The target was the HAD domain-containing protein from Kocuria.

Target sequence: MLTIACDIDGVLQPMDPLQTRHLSSLIKLPDVQHGTILTQHAADALREWQRVPGVRLLWHTTWRSPYTDDLTEALQMPAIDHFATDEQFLRPVPGFMWWKLAAVVHWLRHTATADDHLIWIDDDISDARENGEISDLVITDPRLHLISPSLELGLMPQDLGEIQQLIQLLA

Starting nanobody, numbered sequentially along the chain: QVQLVESGGGLVRTGGSLRLSCAASGSTLRSFSVKWYRQAPGLQREWIATIKRNGKTYYASSVEGRFTGSRENEETVYLYLNNLEPEDTAVYYCEVDPFSSPLSYWGQGTQVTVSS

Here is the predicted structure of the unmutated complex.
Amino acid sequence: MLTIACDIDGVLQPMDPLQTRHLSSLIKLPDVQHGTILTQHAADALREWQRVPGVRLLWHTTWRSPYTDDLTEALQMPAIDHFATDEQFLRPVPGFMWWKLAAVVHWLRHTATADDHLIWIDDDISDARENGEISDLVITDPRLHLISPSLELGLMPQDLGEIQQLIQLLA
Amino acid sequence: QVQLVESGGGLVRTGGSLRLSCAASGSTLRSFSVKWYRQAPGLQREWIATIKRNGKTYYASSVEGRFTGSRENEETVYLYLNNLEPEDTAVYYCEVDPFSSPLSYWGQGTQVTVSS
């Protein structure tokens, strides 16, 4: 089974949306999280991923309910569950500086089979790798696929193409 | 658990400067990325800067070259606002990404008012 663990800020929501205008129209959601702006191409991709047989789409974000539900409601999509449990979100794990990484490593070690794959989409992945905060053993796990958009722009067409190729190969 | 406190706002004339501070009560910010936002009355919240835990900085195009974020100590993240214009008038907020433990998402904000 292919799981997609998706962040919102710096992924679906570009932090500087004016820089994205030549690539995608914008969806403005003034009543979500005190004003949320998504790129159209990222929202369209999210909808497509939710419909693919053999794909499990999950949030991996500091946005929790009800804010994630407000977002899917505004996008007229079915609710999306969370990759991390409330316990994983709320409790520090000794030896991990990043709660999102701790949840991914737990999934690799204790949940996933050899035939399971994870696409992890988060703008912070690039900096965590540069800082040596993700071990080489995790980075090279063949079940894990890392997508790290620029926080200013969010998901770019190149990122979306790479994700679509993984879906075609692994779903 | 931990709350964010913004400070350093005030009234300043066009062309003036201010230094904003973001601190966490009872903790340090060394291991957190800090984001700055602003919101003027009747407008949507605008992201303006991110200061990563490794010291890398990112700026919205609307403020690049005028605003500078820095980590000068382990407890506080600063945002230097230079060459202020009336359009910079807003409530300024800091936010952290909970990296190793949960923190409050937003502080109460600090008002910046730029007079002509």

All structures and binding outcomes described here were predicted by computer, and none was measured.

The first candidate made two changes in the binder's CDR3, D97E and F99K. D97 lay near the like-charged target D124, while F99 rested against target M97 and W98 and formed a backbone hydrogen bond with W99. The pair was predicted to be beneficial, and this candidate became the incumbent, the design on which further changes were made. E97 and K99 kept those same contacts, while the backbone bond of binder S100 moved from target M97 to V93. Lysine may have suited the acidic surroundings, but neither change could be credited alone.

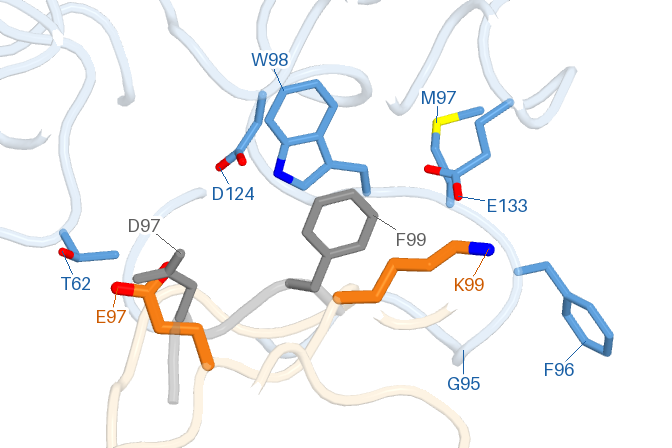
D97E and F99K near target M97, W98, D124 and E133, with old side chains in gray, new ones in orange and target residues in blue. Here and below, any dashes link polar atoms that lie close in one sampled model; the description keeps to bonds found in a majority of the models.

The second candidate combined S101Y and P102I in CDR3. S101 had only grazed target W99, whereas P102 sat against F89 and W99. This combination was predicted to be strongly deleterious and was dropped. Y101 brushed target D86, I102 found no stable partner, and the binder shifted. Losing the proline's fit against the aromatic residues may have unseated the loop.

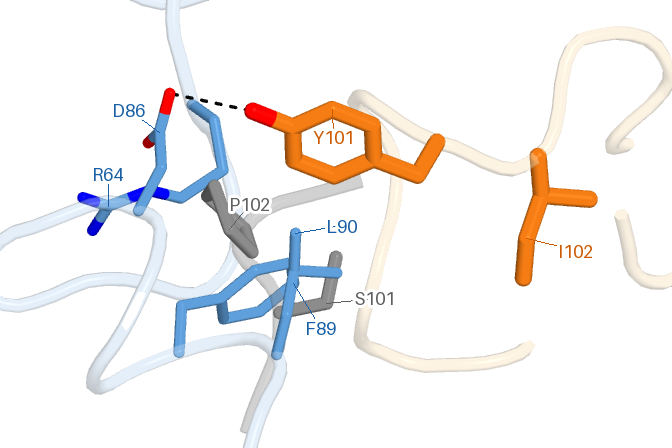
S101Y and P102I near target R64, D86, F89 and L90, with the old binder overlaid on the new pose.

Next came K56E and Y58F in CDR2. K56 formed salt bridges with target D127 and E130, and Y58 hydrogen-bonded to D127 while lying against L151. The predicted effect was strongly deleterious, so the incumbent stood. E56 placed a negative charge beside target E130, and F58 made only glancing contact with E152. Both charge repulsion and the loss of the tyrosine's contacts plausibly contributed.

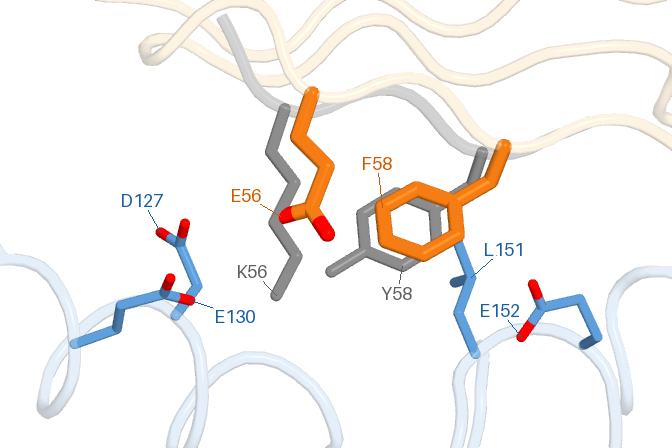
K56E and Y58F with target D127, E130, L151 and E152.

S100L altered a CDR3 serine whose backbone bonded to that of target V93. It was predicted to be strongly deleterious and was discarded. L100 held no lasting contact, the binder moved, and binder N54 and S61 lost their hydrogen bonds to target N131 and D16. The bulkier side chain may have been incompatible with a close approach of the two backbones.

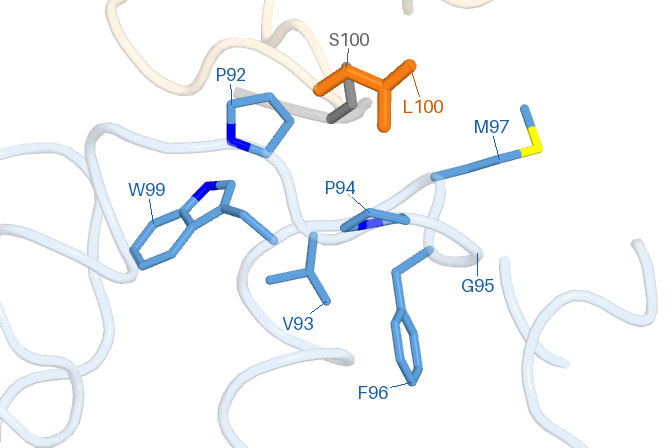
S100L beside the target stretch from P92 to M97, and W99.

P102V replaced the proline that lay against target F89 and W99. The change was predicted to be deleterious and was not kept. Valine touched the same residues, so the contacts did not explain the result. The backbone restraint of proline's ring may have helped to shape CDR3.

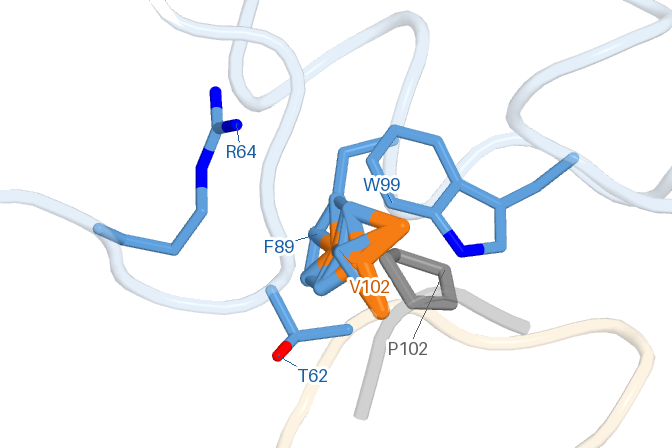
P102V with target T62, R64, F89 and W99.

Y58W exchanged the CDR2 tyrosine that contacted target D127 and L151 for tryptophan. A strongly deleterious effect was predicted, leaving the incumbent in place. W58 leaned on target E152 instead of either former partner, suggesting that the larger ring did not fit where the tyrosine had sat.

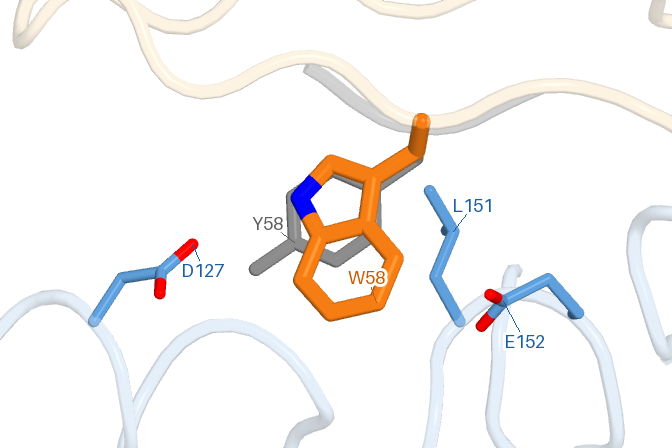
Y58W with target D127, L151 and E152.

Y58D put aspartate at the same site, where tyrosine met target D127 and L151. This candidate was predicted to be deleterious and was set aside. D58 lay near the negative target E152, while binder K52 lost its salt bridge to target D124 and binder N54 lost contact with target N131. An acid probably suited this acidic surface poorly and could not replace the ring's packing.

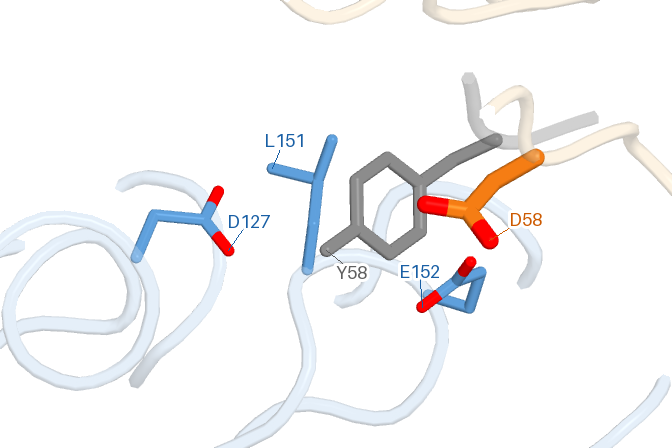
Y58D with target D127, L151 and E152.

N54Y changed a CDR2 asparagine that touched and hydrogen-bonded to target N131. It was predicted to be beneficial and joined D97E and F99K in the incumbent. Y54 spread across target D127, A128, N131 and E133 and hydrogen-bonded to E133. Binder K35 and K52 also gained salt bridges to target D9 and D123, respectively, and binder R53 settled against target W98. The ring probably covered surface that asparagine was too small to reach.

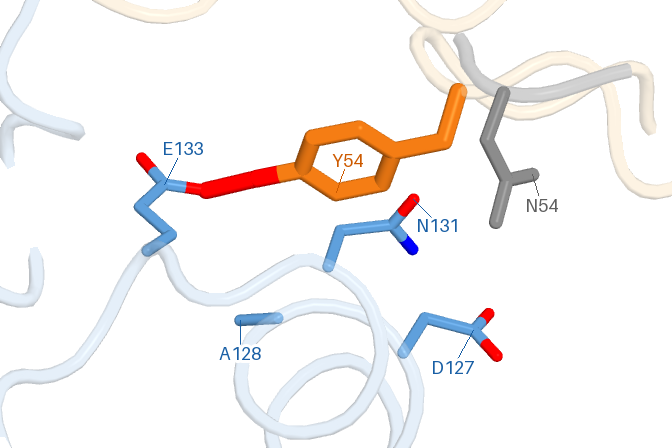
N54Y with target D127, A128, N131 and E133.

The ninth candidate paired K99F with S101G. In the incumbent, K99 lay along target F96, M97 and W98, bonded to the backbones of F96 and W99, and formed a salt bridge with E133. Binder S101 made a backbone hydrogen bond to target W99. Together the changes were predicted to be strongly deleterious, and neither was retained. Both positions lost stable contact with the target. Since phenylalanine had packed here in the starting design, glycine's flexibility may have loosened the loop, although loss of the lysine's charge could also have mattered.

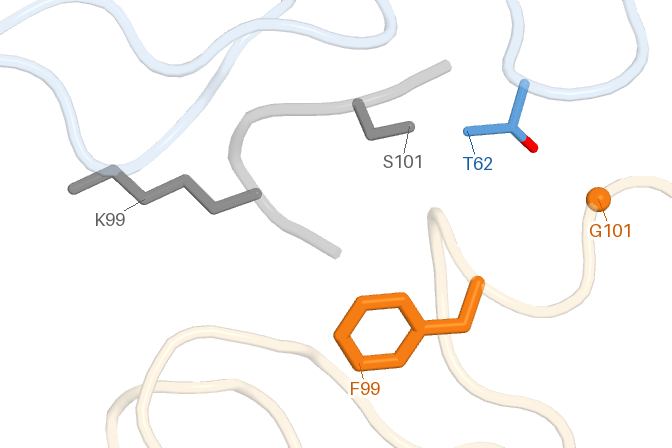
K99F and S101G near target T62, with the old binder overlaid on the new pose.

Y59K changed a CDR2 residue that had no consistent contact with the target. It was predicted to be neutral, and the incumbent kept its tyrosine. K59 likewise made no lasting contact, although binder T50 now touched target L151. The position probably tolerated the change because it lay outside the contact surface.

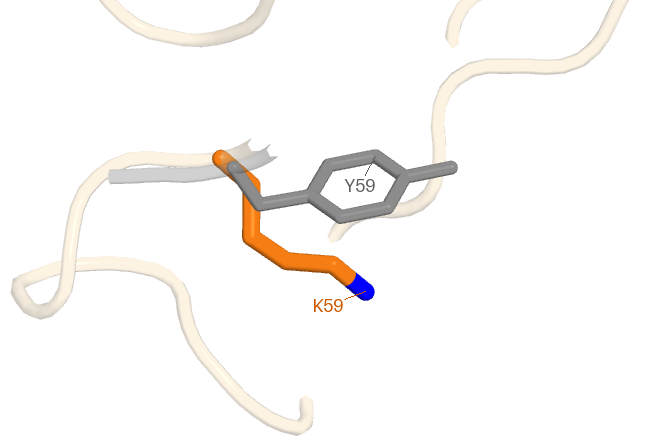
Y59K, with no target residue near enough to be drawn.

Y59F was then combined with P102Y. Y59 had no regular partner, and P102 rested on target F89 and W99. The candidate was rejected, its predicted effect being strongly deleterious. F59 stayed out of contact, Y102 met target L90, and the binder shifted, with its K99 losing both the packing on target W98 and the backbone bond to W99. The proline replacement was the likelier cause, given the earlier results at these two positions.

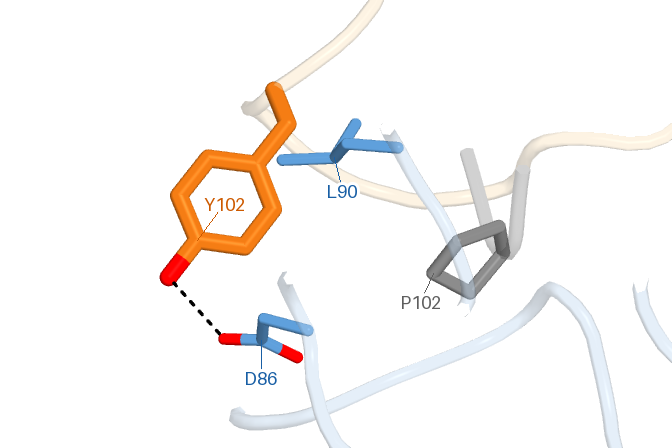
P102Y near target D86 and L90, with the old binder overlaid on the new pose.

The twelfth candidate carried Y54N and P102T. Y54 had covered target D127, A128, N131 and E133, and P102 had contacted F89 and W99. The pair was predicted to be strongly deleterious and was not adopted. N54 only skimmed target N131, T102 lightly touched target T62, R64 and W99, and binder K99 lost its salt bridge to target E133. Poorer packing in both loops probably contributed.

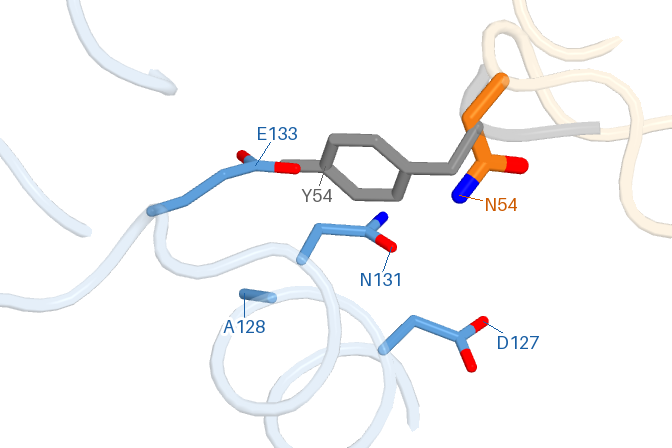
Y54N with target D127, A128, N131 and E133.

K56H replaced the lysine that formed salt bridges with target D127 and E130. This single change was predicted to be strongly deleterious, so lysine stayed. H56 hydrogen-bonded to target D127 but made neither salt bridge. Histidine is shorter and mostly uncharged at neutral pH, which suggested that this site favored a long, positive side chain.

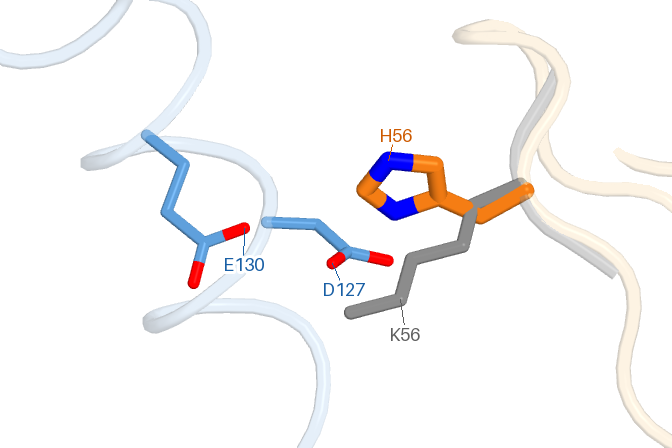
K56H with target D127 and E130.

Y54R and Y58A changed two CDR2 tyrosines, the first lying over target D127, A128, N131 and E133 and the second contacting D127 and L151. The prediction was strongly deleterious, and the incumbent remained. R54 packed only against target N131, and A58 scarcely reached E152. Salt bridges from binder K35 to target D9, and from binder K52 to target D123 and D124, also disappeared. The added positive charge apparently could not make up for the two rings.

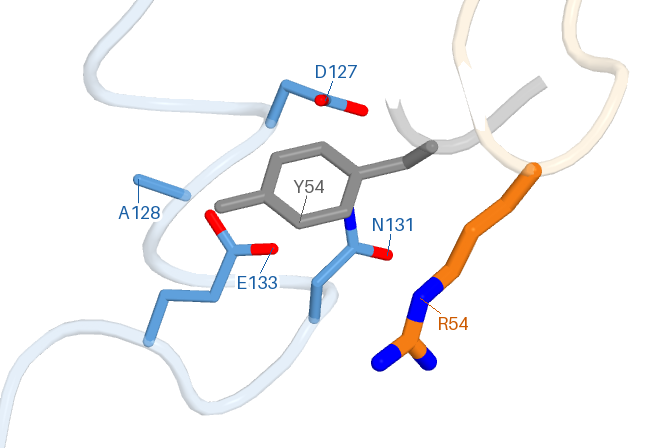
Y54R with target D127, A128, N131 and E133.

Y54F was next paired with S101A. Besides its packing, Y54 had hydrogen-bonded to target E133, and S101 had made a backbone bond to target W99. These changes were predicted to be beneficial, and both entered the incumbent. F54 still lay against target D127, N131 and E133, while A101 packed against target R91 and P92. Binder K52 gained a bond to the backbone of target D123, although binder K52, K56 and Y58 all lost their polar links to target D127. The tyrosine hydroxyl at position 54 thus seemed dispensable, and alanine may have added useful packing, but the two effects were not separated.

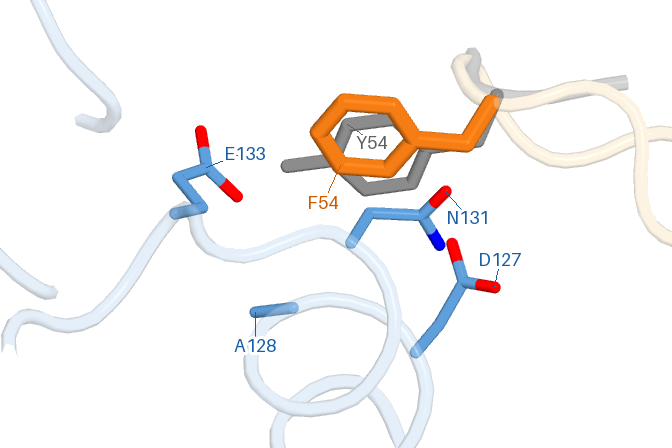
Y54F with target D127, A128, N131 and E133.

The sixteenth candidate introduced K52P and F54S. K52 formed salt bridges with target D123 and D124 and touched D127, while F54 covered D127, N131 and E133. A strongly deleterious outcome was predicted, and both changes were dropped. P52 hardly reached target D127, and S54 made only a hydrogen bond to N131. The loss of charge pairing and aromatic packing was a likely cause, and proline may also have distorted CDR2.

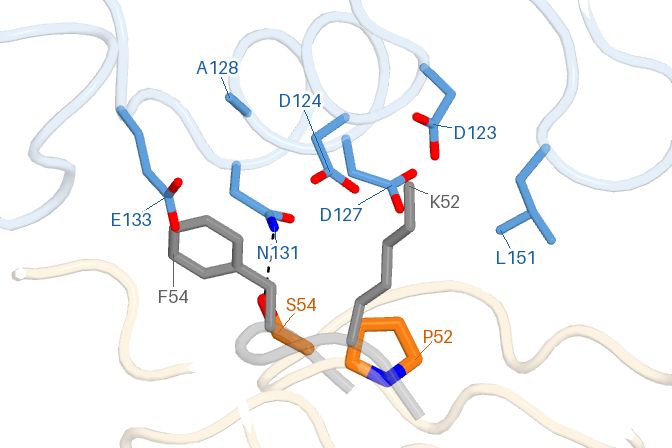
K52P and F54S with target D123, D124, D127, N131 and E133.

P102I was then made alone, at a proline that now lay against target R64, L90 and W99. It was predicted to be strongly deleterious, and the incumbent was unchanged. I102 had no persistent contact, the binder shifted, and binder K52 and S61 lost hydrogen bonds to target D123 and D16. This again suggested that proline held CDR3 in a shape on which the wider interface depended.

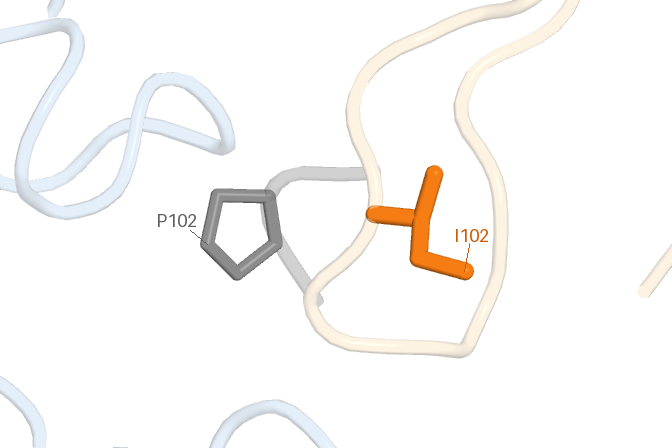
P102I with the old binder overlaid on the new pose and no target residue near enough to be drawn.

The best design overall was the fifteenth candidate, which differed from the start by N54F, D97E, F99K and S101A. Together these changes were predicted to be strongly beneficial, and the interface was modelled with confidence.

Final sequence: QVQLVESGGGLVRTGGSLRLSCAASGSTLRSFSVKWYRQAPGLQREWIATIKRFGKTYYASSVEGRFTGSRENEETVYLYLNNLEPEDTAVYYCEVEPKSAPLSYWGQGTQVTVSS

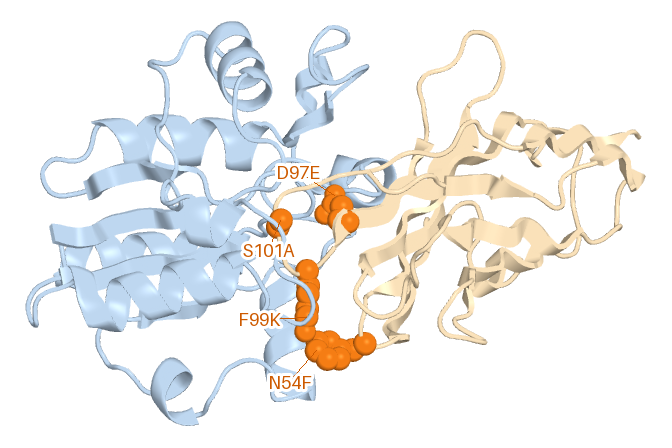
The final complex, with the target in pale blue, the binder in pale orange and the side chains that differ from the start as orange spheres.

Overall, the predictions favored a binder whose CDR2 met the target's acidic surface with positive side chains: K52 at target D123 and D124, R53 at E133, and K56 at E130. They also favored an aromatic ring at binder position 54, over target D127, N131 and E133, and tyrosine at 58 against target L151. In CDR3, the preferred arrangement had E97 against target T62, K99 on target W98 with a backbone bond to W99, small residues at 100 and 101, and proline at 102. Binder framework residues Y37, W47 and S61 contacted the patch around target M15 and D16 but were never varied. The predictions argued against acids at binder positions 56 and 58, removal of the CDR2 lysines, tryptophan at 58, leucine at 100, and every replacement tried for P102.